# Fitting a minibinder to the arginine-rich face of a PemK/MazF toxin

The most distinctive residue of this site is an arginine on one of the target's strands, which the starting binder surrounds with two glutamates and two aromatic rings. The target is a PemK/MazF family toxin from a type II toxin-antitoxin system of Aureimonas, and the binder is a helical miniprotein of 66 residues. All structures here are models, and the effects on binding are predicted from them rather than measured.

Target sequence: MLTAISSATLLRRSPSGTAKRTRRATPIFRRGDIVRVPFPFVETNRTRNRPGLVVSNGTTSSRFGLLWVVMITGAGHEPWPEDVDVGPSHADFGLAIPSRIRVAKIAAISASQASLVGQIDKTILDAVMKRVRAIVGLD

Starting binder: MSLEELFEELIETAPEDTLFEAIETAFEKWLKENGIDEDDQLANYLYDDGIYKARKVVAERKAKRQ

Computed backbone of the complex, before any changes:
Amino acid sequence: MLTAISSATLLRRSPSGTAKRTRRATPIFRRGDIVRVPFPFVETNRTRNRPGLVVSNGTTSSRFGLLWVVMITGAGHEPWPEDVDVGPSHADFGLAIPSRIRVAKIAAISASQASLVGQIDKTILDAVMKRVRAIVGLD
Amino acid sequence: MSLEELFEELIETAPEDTLFEAIETAFEKWLKENGIDEDDQLANYLYDDGIYKARKVVAERKAKRQ
Repeated sequence: MLTAISSATLLRRSPSGTAKRTRRATPIFRRGDIVRVPFPFVETNRTRNRPGLVVSNGTTSSRFGLLWVVMITGAGHEPWPEDVDVGPSHADFGLAIPSRIRVAKIAAISASQASLVGQIDKTILDAVMKRVRAIVGLD
Repeated sequence: MSLEELFEELIETAPEDTLFEAIETAFEKWLKENGIDEDDQLANYLYDDGIYKARKVVAERKAKRQ
């Protein structure tokens, strides 16, 4: 279990390399993209942005303006049975911390509310899609 | 006091009906004081950890009142 992340560690690191966000009408998000999307916190009636993995195809984005996104959480939190571990290459995909893909937590999100963070590799995407098929009864 | 310690103190001492707003306020203040972007993934991990702990404690307290 990863529990090493602390506020002291965060404060000592270099400034975030987060590039300026652009909301262009150009991207057709596609399966495998990692995006930043709004996520509701019911106790405060607020949303905060979190990473998610696009599991819908690009046609859904281009024709309907929608993404089907499974949520990504920090690997230090309690795991769920359907979680897929992102593994040691998380930074290569745009994930600043060790992470899990929480496949059981899926949402339909407006593509206009999403911004690109990175892209998962094929091996991990295949594992996620296997779990999606199982959840929807197509295994 | 670290952010983690502040969250723990709030969970211990704040009234249940104001706890989550207190966590939110403390987090927003901490981000501002330290110049940290609200979308920072490490900061968001710490926030989520605080929220999850708060949810657990509230649920345990409710179970004891039954």

That arginine is Arg48, which faces binder helix 2 along with target Arg46. Helix 3 lies across target Arg50, His77 and Ile97, while helix 1 touches the target's N-terminal segment. Each variant is made from the baseline, the best design so far, and compared with it.

## Polar contacts around the arginines

Q41D replaces a helix 3 glutamine that hydrogen-bonds to the backbone of target Gly94 and Ala96 and rests against Leu95 and Ala96. The variant ranks worse. Asp41 finds a salt bridge with target Arg36, which apparently does not repay the lost backbone bonds in this setting.

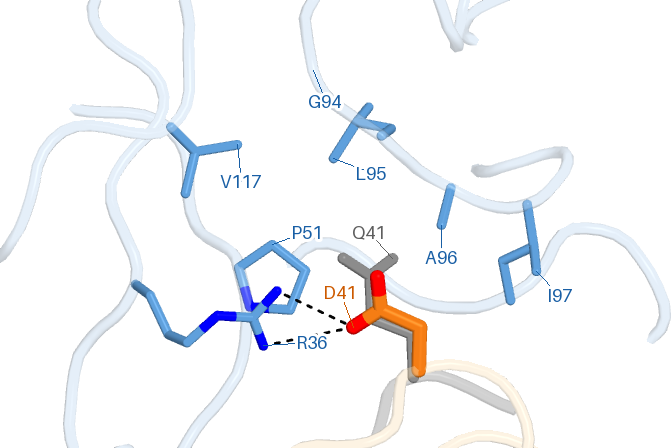
Q41D near target Arg36, Gly94 and Ala96, with the old side chain gray, the new one orange and target residues blue. Dashes in these pictures mark polar contacts in a single prediction; the text counts only contacts that most of the models share.

In L3Q+E4T+E24Q, Leu3 starts out grazing target Ser7, Glu4 hydrogen-bonding to it, and Glu24 pairing with Arg46 and Arg48. The combination is expected to hurt. The binder shifts, neither helix 1 position holds a steady contact, and Gln24 trades its salt bridges for a hydrogen bond to target Thr44. Either loss could be responsible.

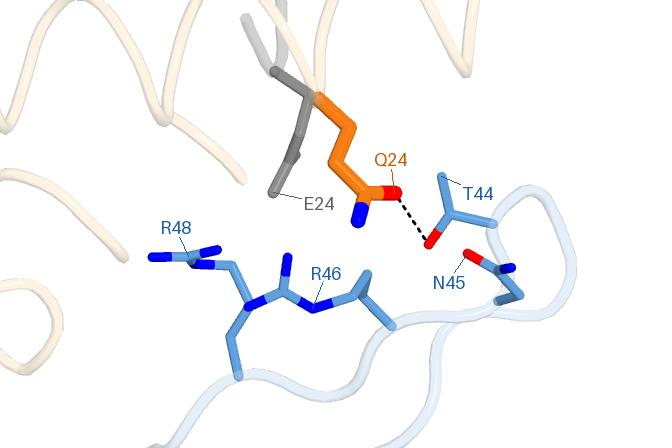
E24Q beside target Thr44, Arg46 and Arg48.

N44H+D48Q alters two partners of target Arg50: Asn44 hydrogen-bonds to it and Asp48 forms a salt bridge. This variant ranks far worse, and it cannot be placed reliably on the target. Disrupted pairing with Arg50 is a plausible cause.

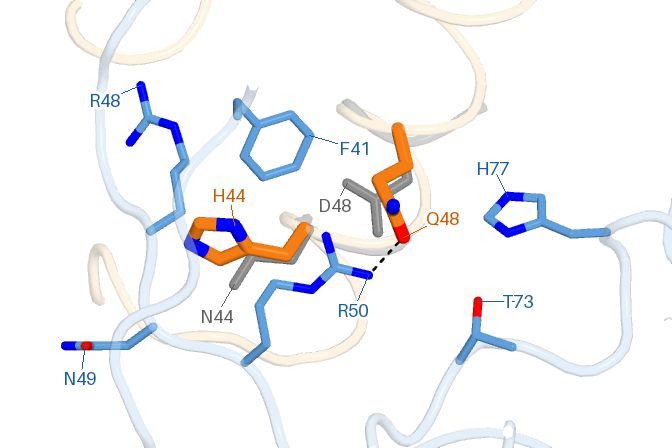
N44H+D48Q around target Arg50, with Phe41 and Thr73.

E24D+E28D shortens the two helix 2 glutamates, each of which pairs with target Arg46 and Arg48. It outperforms the start in silico and becomes the baseline. Both aspartates keep those salt bridges, and Asp24 adds contact with target Thr44 and a backbone hydrogen bond to Arg48, although binder Glu21 lets go of Arg46. Shorter acids may supply the same charge with less flexibility to give up.

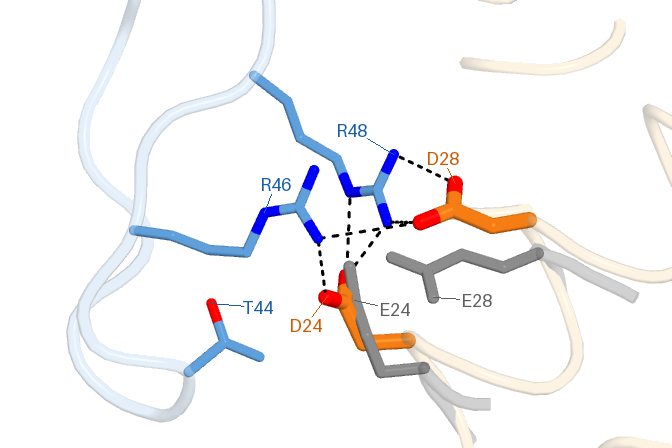
E24D+E28D facing target Thr44, Arg46 and Arg48.

## The binder's loop and aromatic side chains

L3H+D40P+Y45K changes Leu3, whose backbone now bonds to target Ser7; Asp40, which pairs with Arg13; and Tyr45, which lies against Ile5, Gly74, Gly76, His77 and Ile97. It underperforms badly in silico, with no dependable binding mode. Proline may distort the loop, or lysine may suit this basic surface poorly.

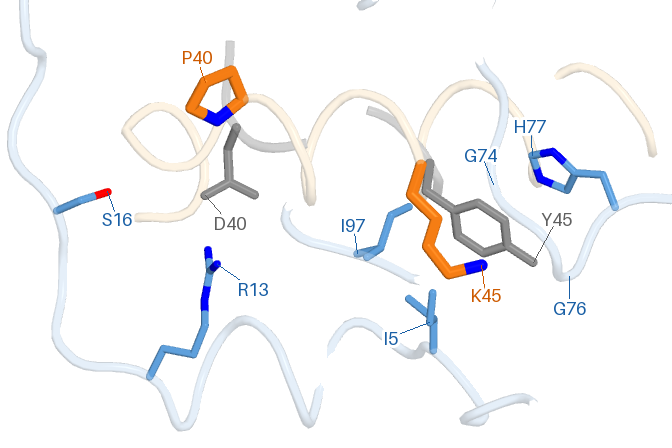
D40P+Y45K laid onto the earlier design's pose, near target Arg13, His77 and Ile97.

D28Y+D37H+D39V replaces three acids. Asp28 pairs with target Arg46 and Arg48, Asp37 brushes Thr18 and Ala19, and Asp39 engages Arg36 and Asn49. The set is expected to hurt greatly. Its placement is uncertain, but stripping so much negative charge opposite arginines is a likely reason.

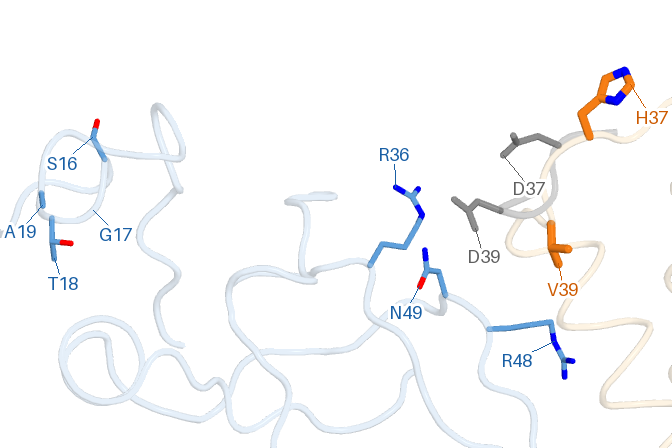
D37H+D39V near target Thr18, Ala19, Arg36 and Asn49.

Y47D+R55V removes a tyrosine that sits against target Phe41 and hydrogen-bonds to Arg48, along with an arginine paired with target Glu43. The variant ranks far worse and yields no convincing complex. Ring packing and the salt bridge may both matter, and this pair cannot separate them.

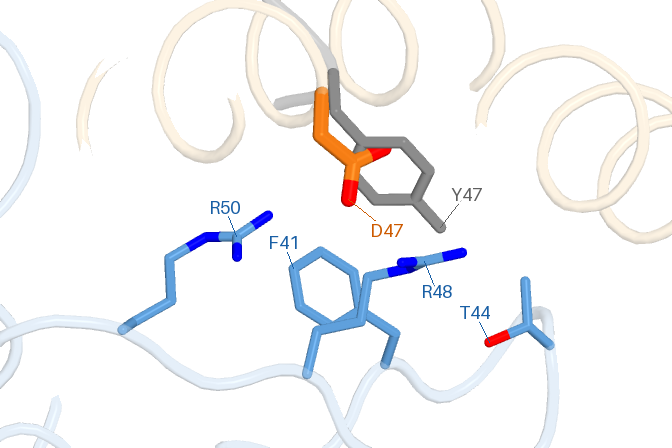
Y47D laid onto the earlier design's pose, beside target Phe41 and Arg48.

## The patch around target Phe41 and Glu43

F20L+D49A trims Phe20, which leans on target Glu43, and Asp49, which leans on His77. It ranks worse. Both smaller side chains only skim their former partners, suggesting a loss of useful packing.

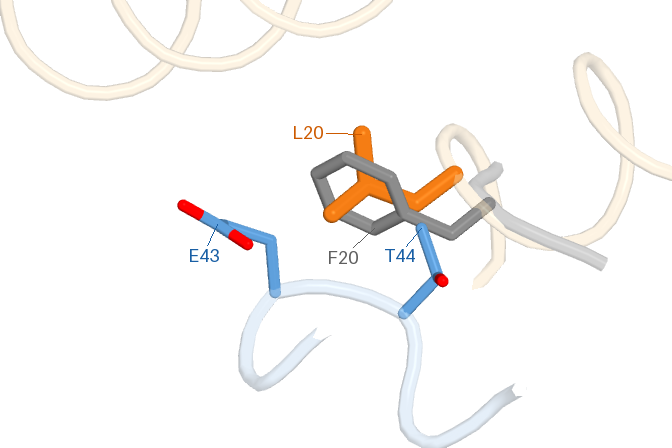
F20L next to target Glu43 and Thr44.

I51F changes a helix 3 isoleucine that hardly reaches target Glu43. The substitution is expected to help and joins the baseline. Phe51 lies against target Phe41, Glu43 and Thr44, so the ring probably fills space that isoleucine leaves open.

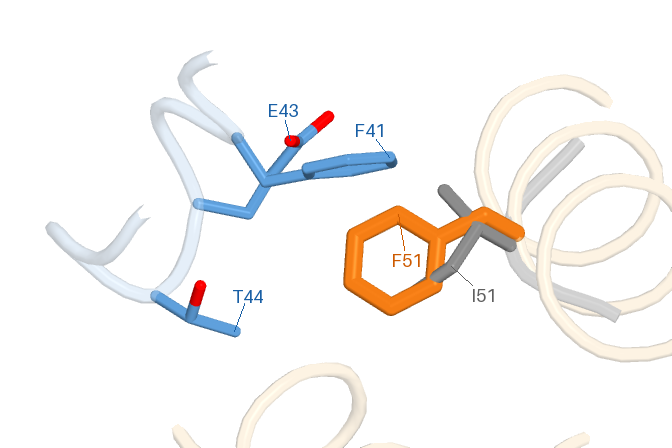
I51F among target Phe41, Glu43 and Thr44.

## Helix 3 and the target's loops

Q41D returns on this new baseline, where Gln41 still bonds to the backbone of target Gly94 and Ala96. Again it underperforms in silico. Asp41 pairs with target Arg36 and this time keeps a bond to Ala96, but it loses Gly94 and Leu95, perhaps for lack of reach.

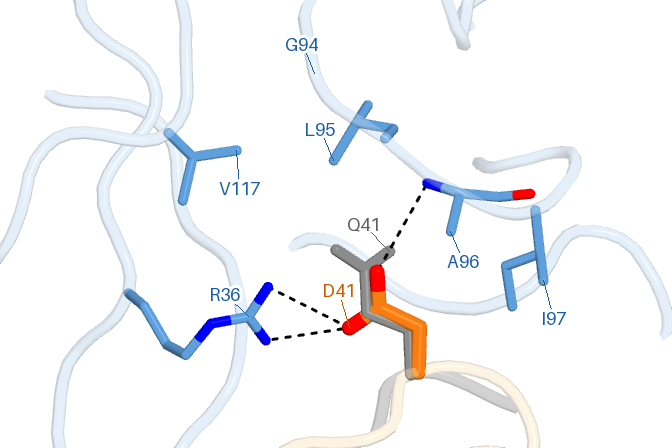
Q41D with target Arg36, Gly94, Leu95 and Ala96.

D39N+L42F+F51Y alters Asp39, at target Arg36 and Asn49; Leu42, against Leu10, Arg13, Ala96 and Ile97; and Phe51, on the Phe41 patch. The result ranks far worse. Tyr51 gains hydrogen bonds to target Val42 and Glu43, but the binder moves, Phe42 retains only Ile97, and binder Glu4 releases Ser6 and Ser7. The lost contacts may outweigh the new bonds, though no single substitution can be blamed.

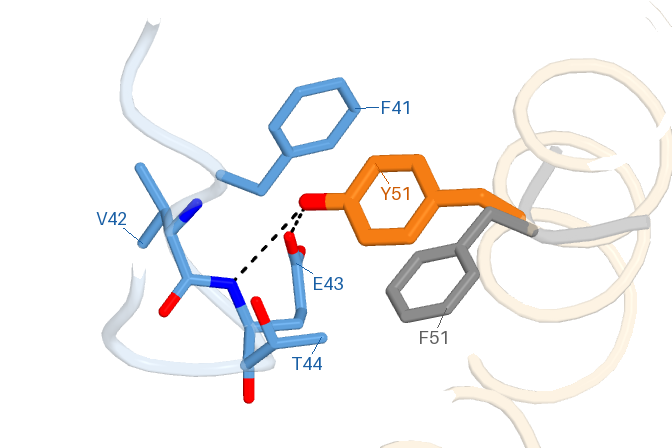
F51Y beside target Phe41, Val42, Glu43 and Thr44.

Y45S takes away the ring spanning target Ile5, Gly74, Gly76, His77 and Ile97. On its own it is expected to hurt. Ser45 hydrogen-bonds to His77, while the pose shifts and binder Glu4 loses its hold. Here a small polar contact seems not to replace the broad packing.

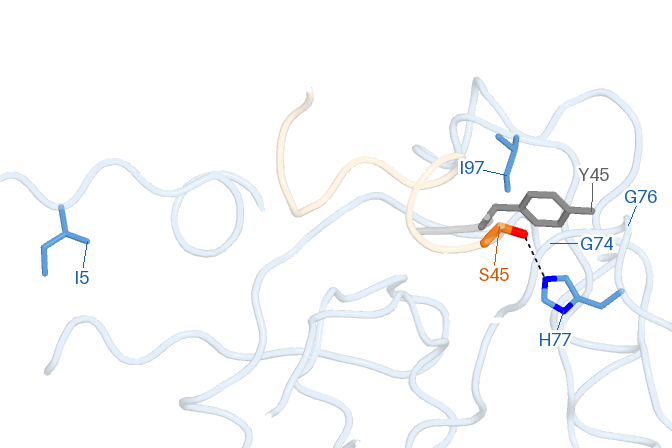
Y45S near target Ile5, His77 and Ile97.

F20H+Y45S removes the same tyrosine together with the phenylalanine on target Glu43. This pair ranks far worse than the baseline. His20 only grazes target Thr44, Ser45 makes just a backbone bond to His77, and binder Gln41 rearranges its contacts. The steeper fall than with Y45S alone suggests that Phe20 contributes.

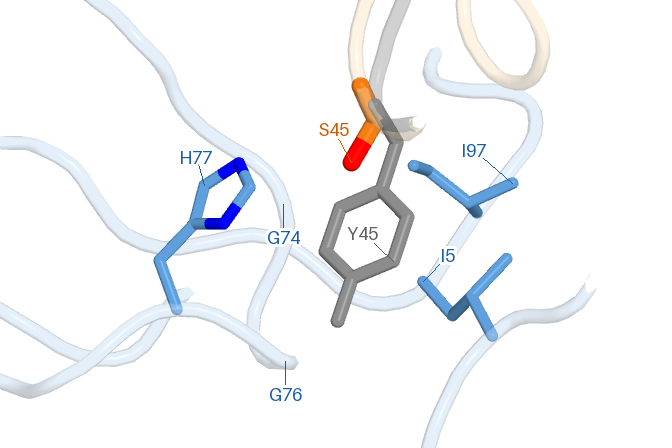
Y45S with target Gly74, Gly76, His77 and Ile97.

## The surface from target Arg48 to His77

D24N+A43D+Y47R changes Asp24, paired with target Arg46 and Arg48; Ala43, in faint contact with Leu10; and Tyr47, against Phe41 and Arg48. It underperforms severely in silico and has no trustworthy pose. Removing an acid and adding an arginine beside Arg48 probably spoils the charge match.

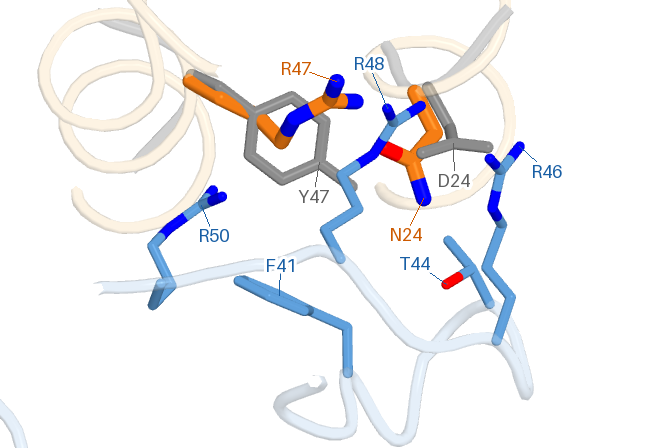
D24N+Y47R laid onto the earlier design's pose, near target Phe41, Arg46 and Arg48.

Y45R puts a long cation in place of the ring lying against target Ile5, His77 and Ile97. It ranks worse. Arg45 contacts only target Gly74, and the shifted binder loses its Glu4 bonds. New contacts from binder Asp48 to Thr73 and Tyr52 to Trp80 apparently do not compensate.

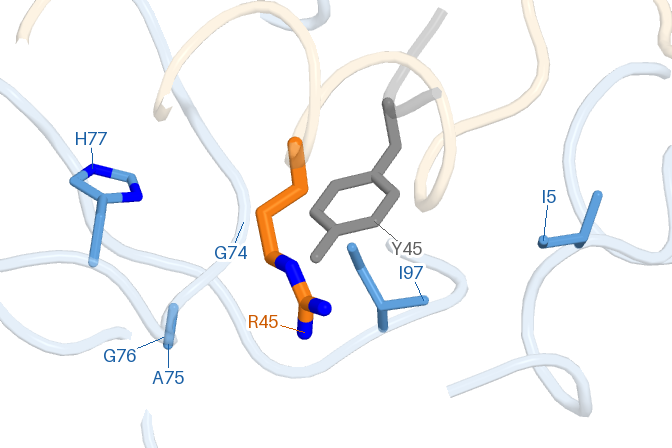
Y45R beside target Gly74, His77 and Ile97.

D48N neutralizes the aspartate paired with target Arg50 while nearly preserving its shape. It is expected to hurt a great deal. Asn48 makes only glancing contacts, and binder Asn44 also loses Arg50. As a lone substitution, this is good evidence that the charge at position 48 matters to predicted binding.

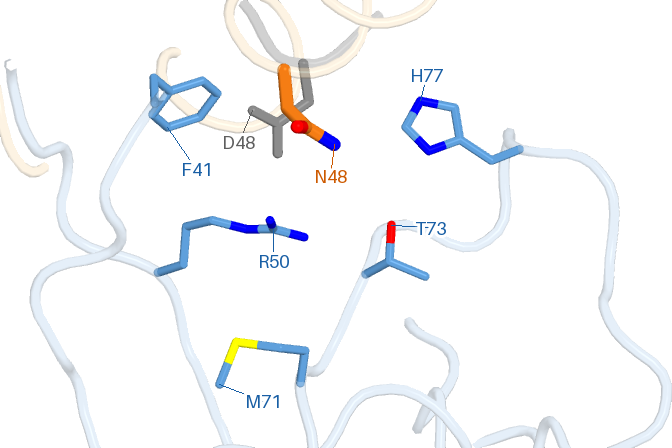
D48N among target Phe41, Arg50, Thr73 and His77.

Q41D+Y45S+Y52D replaces Gln41 on the target's Gly94–Ala96 backbone, Tyr45 against His77 and Ile97, and Tyr52, which also rests on His77. The combination ranks better and becomes the baseline. In a shifted pose, Asp41 pairs with target Arg36, Ser45 bonds to His77, and Asp52 bonds to Trp80 and pairs with Arg102. Binder Asp48 gains a bond to Thr73, while Glu4 lets go and Arg55 comes close to the like charge of target Lys105.

Two of these substitutions rank worse alone, so context matters. Perhaps the small serine lets helix 3 settle where both new acids reach arginines, but Y52D is never tested by itself.

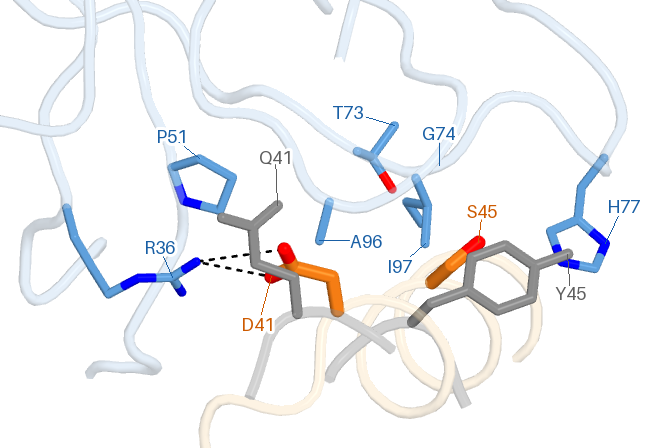
Q41D+Y45S near target Arg36, His77 and Ile97.

D48P+F51L replaces the aspartate holding target Arg50 and Thr73, and the ring on the Phe41 patch. It ranks far worse. Leu51 keeps the same neighbors, whereas Pro48 touches target Phe41 and Met71 without the salt bridge, and binder Asn44 loses its bond to Arg50. The missing charge is a likely cause, given D48N, and proline may also strain the helix.

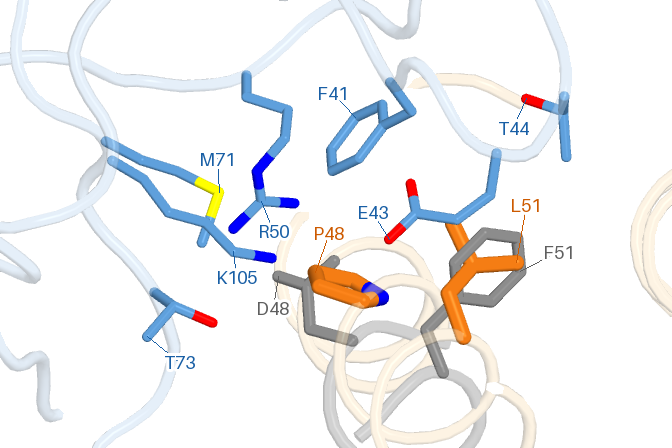
D48P+F51L with target Phe41, Glu43, Arg50 and Met71.

## The interface as a whole

The best design carries E24D+E28D+Q41D+Y45S+I51F+Y52D. It ranks far better than the start, and its interface is predicted with confidence.

Final binder: MSLEELFEELIETAPEDTLFEAIDTAFDKWLKENGIDEDDDLANSLYDDGFDKARKVVAERKAKRQ

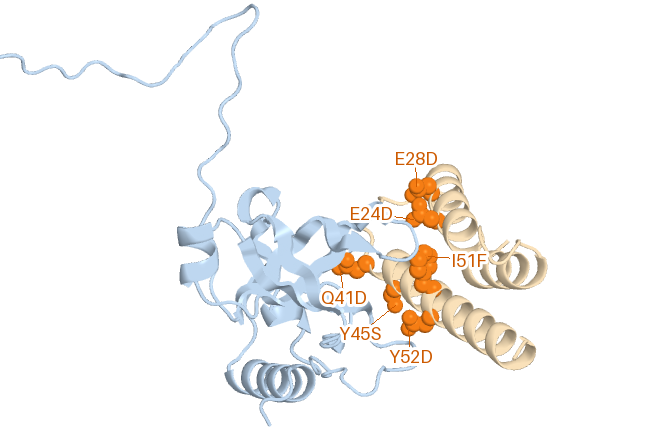
The final complex, with the target pale blue, the binder pale orange and side chains that differ from the start as orange spheres.

Above all, the predictions favor acids placed opposite the target's arginines. The clearest case is binder Asp48 on Arg50, supported by Asn44. Short acids at binder positions 24 and 28 serve the Arg46 and Arg48 pair. Asp41 and Asp52 reach target Arg36 and Arg102, but are favored only as a set with Ser45; without that set, glutamine at 41 and tyrosine at 45 are preferred.

The models also favor aromatic packing between these charges: binder Phe51 on target Phe41, Glu43 and Thr44, and, on less direct evidence, Tyr47 against Phe41 and Arg48 and Phe20 on Glu43. The best design manages without steady contact to the target's N-terminal segment. The changes to avoid are neutralizing the acids that face arginines, adding cations at 45 or 47, and shrinking interface rings with nothing in return. Prolines at 40 and 48 are also suspect, though they appear only in combinations.